Interviewer: The target is an Hpt domain-containing protein from Sinomonas: MTGVLPIIELGRLEALARDLDSWDDVLDFAGKFLQLLPARLGAITAALQKDDQEAAHIALVSLAASSGAVGALQLEHDARLADQEVRAGRMGEARGWSPGLRDDAVKLKAALEALLRPF

The starting antibody Fv, numbered sequentially along each chain, is: VH: QVQLVQSGGEVKKPGASVKVSCKASGYTFTSLIISWVRQAPGQGLEWMGWIIDGLRIKKYAQKVQGRVSMTIDTHTSTANMELRSLRSDDTAVYYCAKVEYYSDPDGLQFAIDVWGQGTTVTVSS VL: DVVMTQSPLSLPVTLGQPASISCRSSQSLVDSNGNTSLSWFQQRPGQSPRRLIYKASNRASGVPDRFSGSGSGTDFTLKISRVEAEDVGVYYCMQSLGFLFTFGGGTKVEIK

Designer: All structures and binding outcomes here are computer predictions, not measurements.

Interviewer: The first round is S to N at position 103 of the HC. In CDR-H3, this serine lies against target P6 and hydrogen-bonds to the backbone of I7 and I8. Is the variant a predicted improvement?

Designer: No, it's a step backward, and the model finds no reliable pose. Asparagine can hydrogen-bond too, but it is probably too long to sit so near the target's backbone.

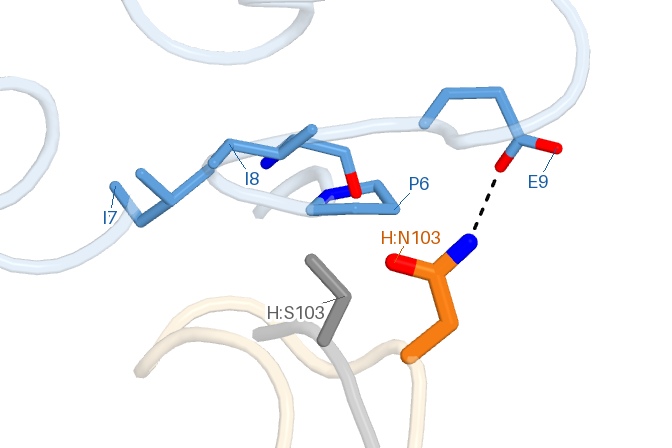
HC S to N at position 103 near target P6, I7, I8 and E9, with the old side chain gray, the new one orange and the target blue. Here and below, any dashes link polar atoms that lie close in one sampled model; the text goes by what most predictions agree on, which may be fewer bonds.

Interviewer: Next is D to V at HC position 104, whose backbone hydrogen-bonds to that of target I7. Which way does predicted binding move?

Designer: Downward, with an uncertain pose. Valine has the same backbone groups, but its branching may disfavor the loop shape that presents them.

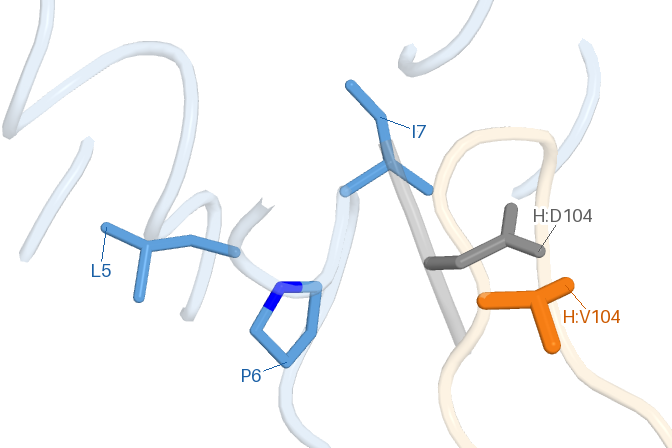
HC D to V at position 104, beside target L5, P6 and I7.

Interviewer: In CDR-H2, HC I57 rests on target W23 and L115. Does I to V at position 57 gain affinity in the model?

Designer: No, predicted affinity is about unchanged. Valine reaches both residues, so the extra carbon seems dispensable. HC K59 also picks up a hydrogen bond to the backbone of target A114. Isoleucine stays.

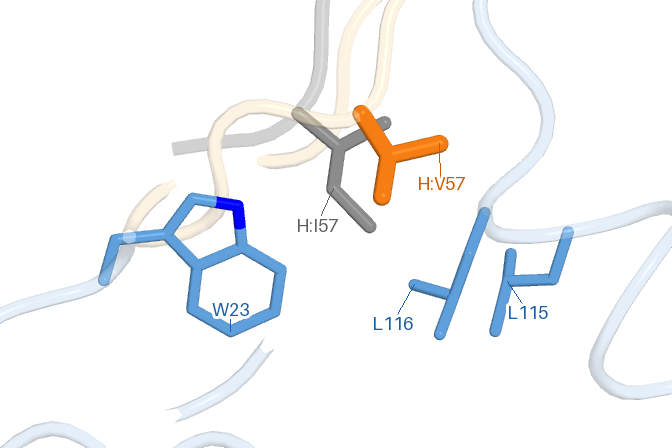
HC I to V at position 57, with target W23, L115 and L116.

Interviewer: HC I33, in CDR-H1, only grazes target L10. Is modelled binding preserved, improved or reduced by I to F at position 33?

Designer: Preserved. The ring finds no lasting target contact, so its added bulk apparently contributes little. The baseline stands.

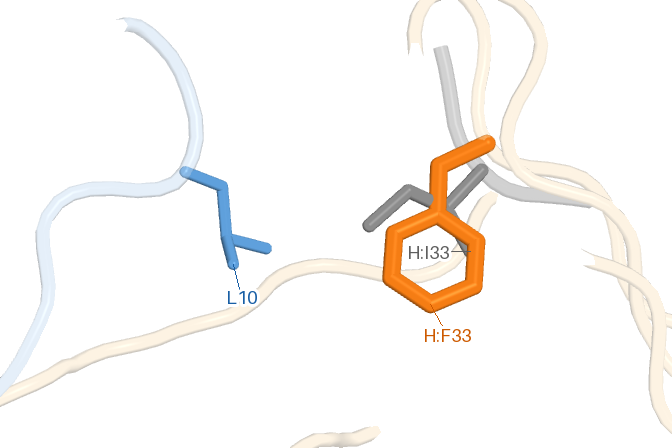
HC I to F at position 33, shown with target L10.

Interviewer: Back to the HC serine against target P6, I7 and I8. Is S to Y at position 103 expected to beat the baseline?

Designer: No, it's a large step backward, and the placement is unreliable. Tyrosine has a hydroxyl, but at the end of a ring, probably too far out to substitute for serine's.

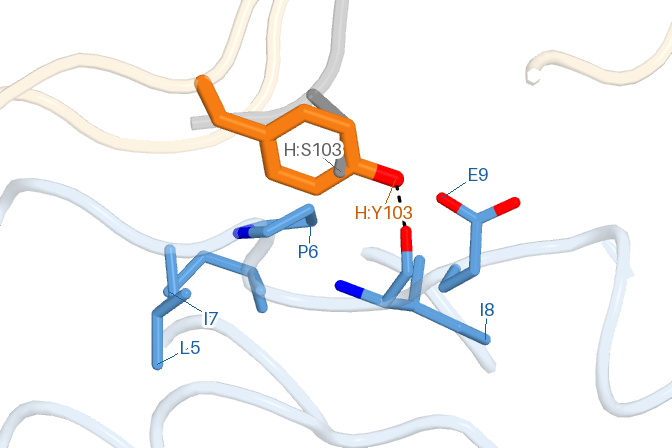
HC S to Y at position 103, alongside target L5 through E9.

Interviewer: And S to F at position 103, replacing that same HC serine? What is the predicted direction?

Designer: Sharply downward, again without a trustworthy pose. Phenylalanine is bulky and has no side-chain hydrogen-bonding group. Together, these replacements suggest that the site needs something small.

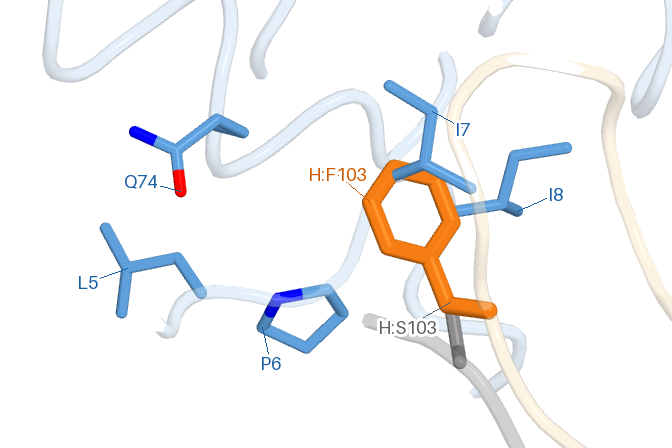
HC S to F at position 103, laid onto the earlier design's pose near target L5 through I8 and Q74.

Interviewer: On the LC, F99 in CDR-L3 sits against helical target residues A114 and L115. Does F to Y at position 99 raise predicted affinity?

Designer: Yes, it improves, and this becomes the baseline. Tyrosine keeps both contacts and adds a hydrogen bond to the backbone of target A111. HC K59 gains its bond to target A114, while HC F110 loses touch with L115. The likely benefit is a hydroxyl that anchors the ring without disturbing its packing.

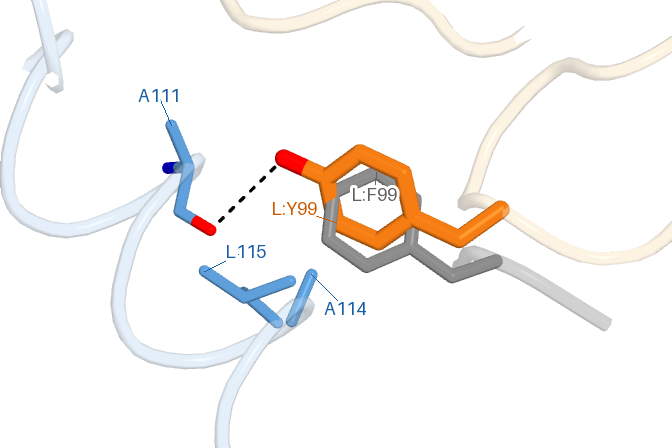
LC F to Y at position 99, with target A111, A114 and L115.

Interviewer: Now Y to K at LC position 99, replacing the tyrosine that engages target A111, A114 and L115. How does modelled binding fare?

Designer: It is greatly reduced, and no dependable pose emerges. A flexible, charged lysine is presumably a poor substitute for a flat ring on this nonpolar patch. Tyrosine stays.

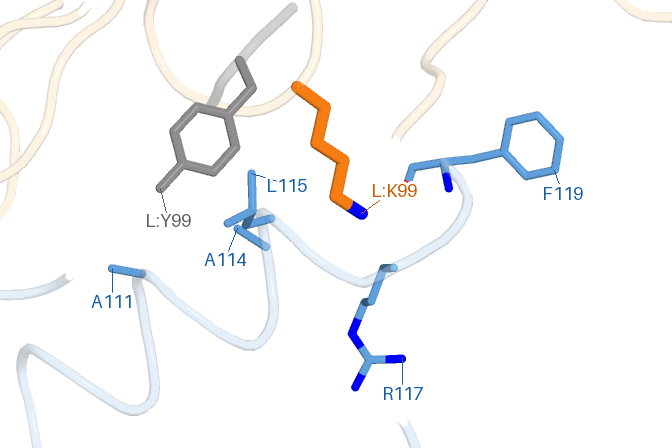
LC Y to K at position 99, laid onto the earlier design's pose near target A111, A114, L115, R117 and F119.

Interviewer: HC D53, in CDR-H2, just brushes target E14. Is D to V at position 53 a predicted improvement over the baseline?

Designer: Yes, a large one, and it is carried forward. Valine makes no consistent target contact itself, but its surroundings rearrange. HC L55 and I57 trade target W23 for L27, HC T30 gains a hydrogen bond to target R18, and HC S31 loses its bond to E14. Removing a negative charge near that glutamate may ease repulsion and let the loops settle differently.

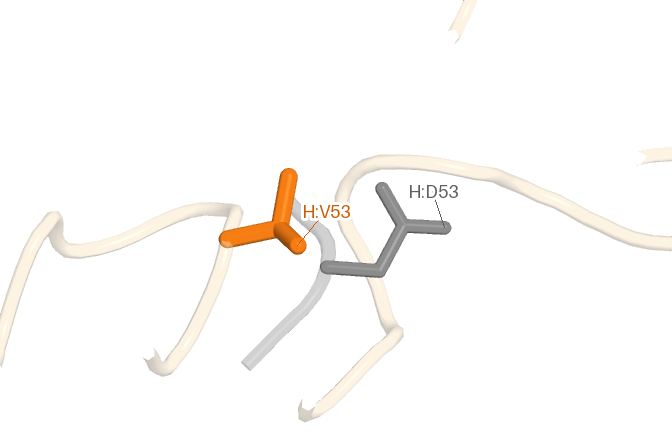
HC D to V at position 53, with no target residue close enough to draw.

Interviewer: On this baseline, HC S103 still meets target P6, I7 and I8. Where does S to Y at position 103 send predicted binding now?

Designer: Steeply downward. This time there is a pose: tyrosine lies against target P6, I8 and E9 and hydrogen-bonds to the backbone of L10. But serine's bonds to I7 and I8 are gone, HC Y101 loses its bonds to target E9 and L10, and HC P105 leaves target V4. The ring seems to make its contacts by disrupting a closer fit, so serine stays.

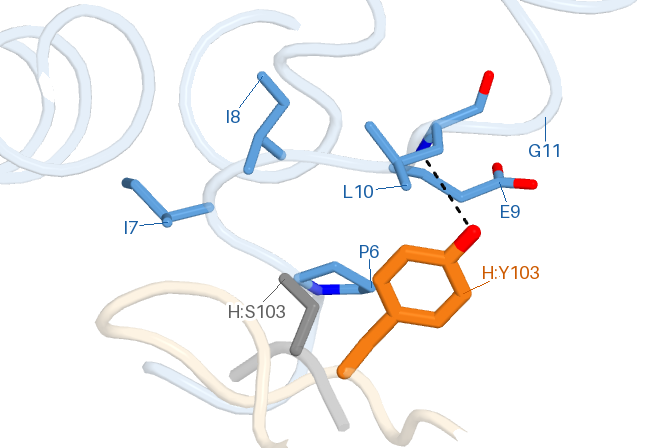
HC S to Y at position 103, alongside target P6 through G11.

Interviewer: Take D to H at HC position 104, where the backbone pairs with target I7. Is that a gain in computed affinity?

Designer: No, it's essentially unchanged, and aspartate remains. The backbone bond survives, though HC P105 loses contact with target Q74. The negative charge therefore looks unnecessary. Unlike valine, histidine and aspartate are polar and unbranched at the first side-chain carbon, and either feature could matter.

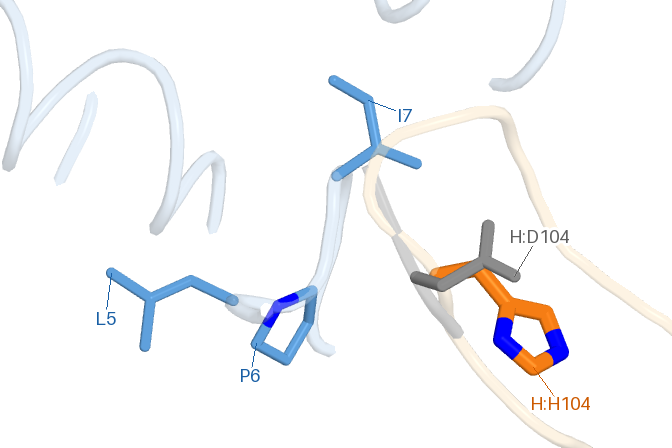
HC D to H at position 104, beside target L5, P6 and I7.

Interviewer: HC R56, in CDR-H2, leans on target W23. Does R to K at position 56 preserve, improve or reduce predicted binding?

Designer: It reduces it greatly. Lysine has no stable target contact. HC L55 returns to W23, both HC L55 and I57 lose target L27, and the bond from HC T30 to target R18 disappears. Positive charge alone seems insufficient; arginine's flat guanidinium group probably suits the tryptophan ring better.

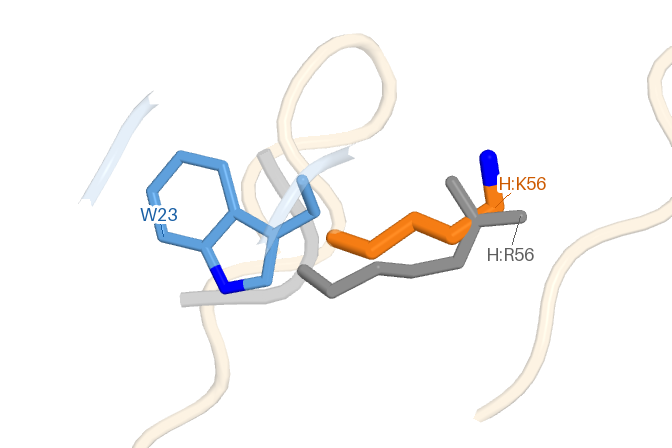
HC R to K at position 56, shown with target W23.

Interviewer: What about R to E at position 56, replacing the same HC arginine on target W23? Does the model prefer it to the baseline?

Designer: No, it's a major step backward. Glutamate also fails to hold W23, and the same L27 and R18 contacts vanish as HC L55 and I57 shift back to the tryptophan. Since both charges give this pattern, arginine's shape and reach likely support the arrangement. It stays.

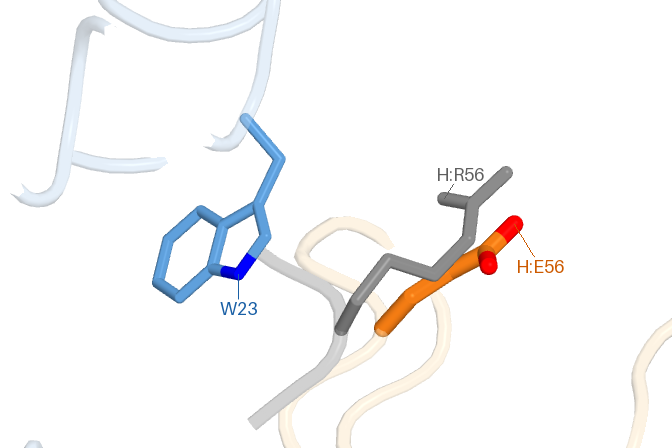
HC R to E at position 56, shown with target W23.

Interviewer: HC Y101, in CDR-H3, hydrogen-bonds to target E9 and the backbone of L10, and also packs against L10. Which way does Y to D at position 101 shift predicted binding?

Designer: Upward, giving a new baseline. Aspartate only skims L10, while HC F110 now packs against that leucine. Removing the tyrosine may make room for it. Still, the contacts don't fully explain a gain that sacrifices hydrogen bonds and puts an acid near E9.

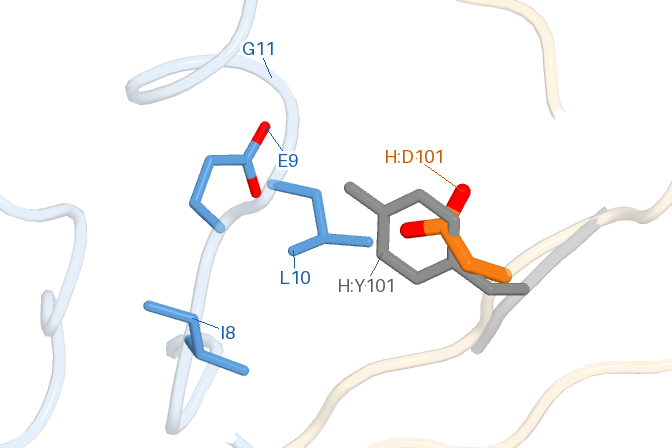
HC Y to D at position 101, with target I8, E9, L10 and G11.

Interviewer: HC F110 now spans target L10 and L115. Is F to L at position 110 predicted to increase affinity?

Designer: No, it lowers predicted affinity, so phenylalanine stays. Leucine holds neither contact. HC S103 also loses its bond to target I7 and HC P105 leaves Q74, although HC K59 gains a bond to the L115 backbone. Leucine is hydrophobic but probably too small to bridge the two target leucines.

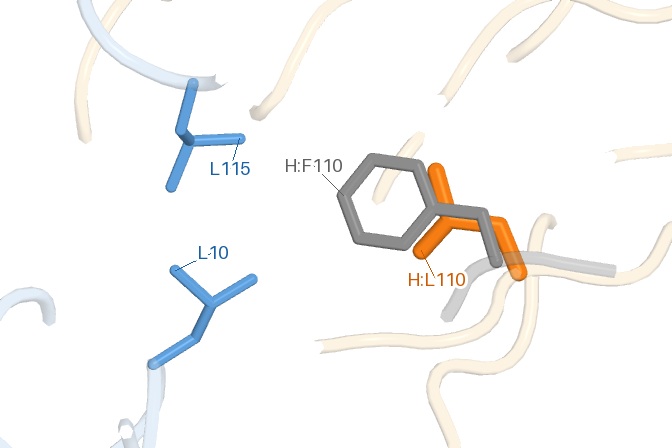
HC F to L at position 110, with target L10 and L115.

Interviewer: Its neighbor, HC A111, has no persistent target contact. What happens to modelled binding with A to V at position 111?

Designer: It is preserved. Valine doesn't engage the target either, so the extra bulk appears to be merely tolerated. Alanine remains.

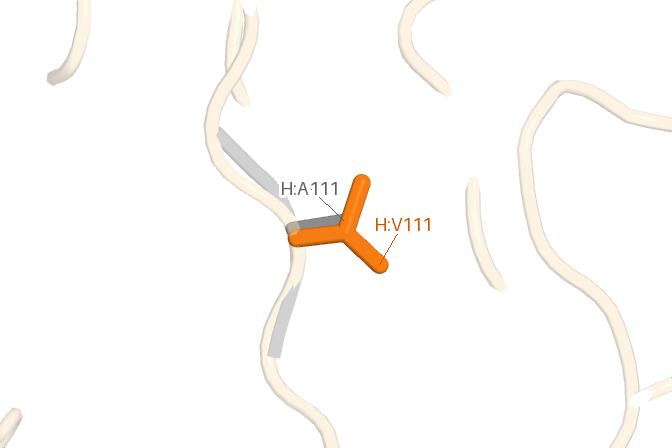
HC A to V at position 111, with no target residue near enough to show.

Interviewer: Which design comes out best overall?

Designer: The one combining LC F to Y at position 99 with HC D to V at position 53 and Y to D at position 101. It is predicted to bind far better than the start, with a confidently modelled interface: VH: QVQLVQSGGEVKKPGASVKVSCKASGYTFTSLIISWVRQAPGQGLEWMGWIIVGLRIKKYAQKVQGRVSMTIDTHTSTANMELRSLRSDDTAVYYCAKVEDYSDPDGLQFAIDVWGQGTTVTVSS VL: DVVMTQSPLSLPVTLGQPASISCRSSQSLVDSNGNTSLSWFQQRPGQSPRRLIYKASNRASGVPDRFSGSGSGTDFTLKISRVEAEDVGVYYCMQSLGYLFTFGGGTKVEIK

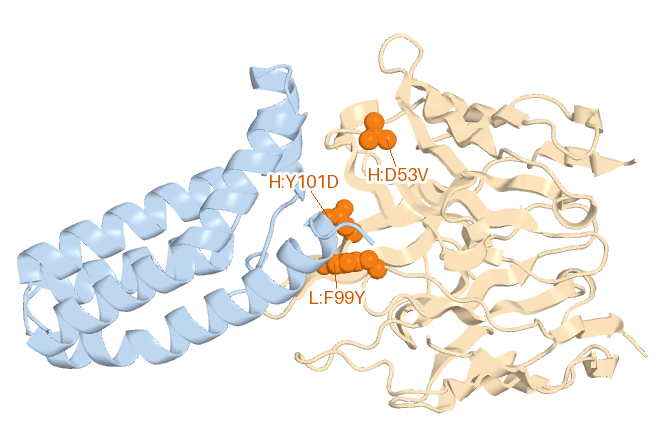
The final complex, with the target pale blue, the binder pale orange and the side chains that differ from the start as orange spheres.

Interviewer: So what does this target want from a binder?

Designer: The predictions favor a close fit to its N-terminal loop. Small, polar HC S103 bonds to the backbone of target I7 and I8, and HC position 104 pairs with I7, accepting aspartate or histidine. Alongside them, HC P105 covers target V4, L5 and Q74, and HC D106 forms a salt bridge with target K107, though neither was varied.

On the helices, they favor rings and nonpolar packing: HC F110 across target L10 and L115, and LC Y99 on target A114 and L115, bonded to the A111 backbone. They also favor arginine at HC position 56 against target W23, with HC L55 and I57 on target L27 and HC T30 and S31 bonded to target R18. Valine is preferred to aspartate at HC position 53, and aspartate to tyrosine at 101, both perhaps through effects on their neighbors.

In the HC, the predictions argue against larger side chains at 103, valine at 104, lysine or glutamate at 56 and leucine at 110. In the LC, they argue against lysine at 99.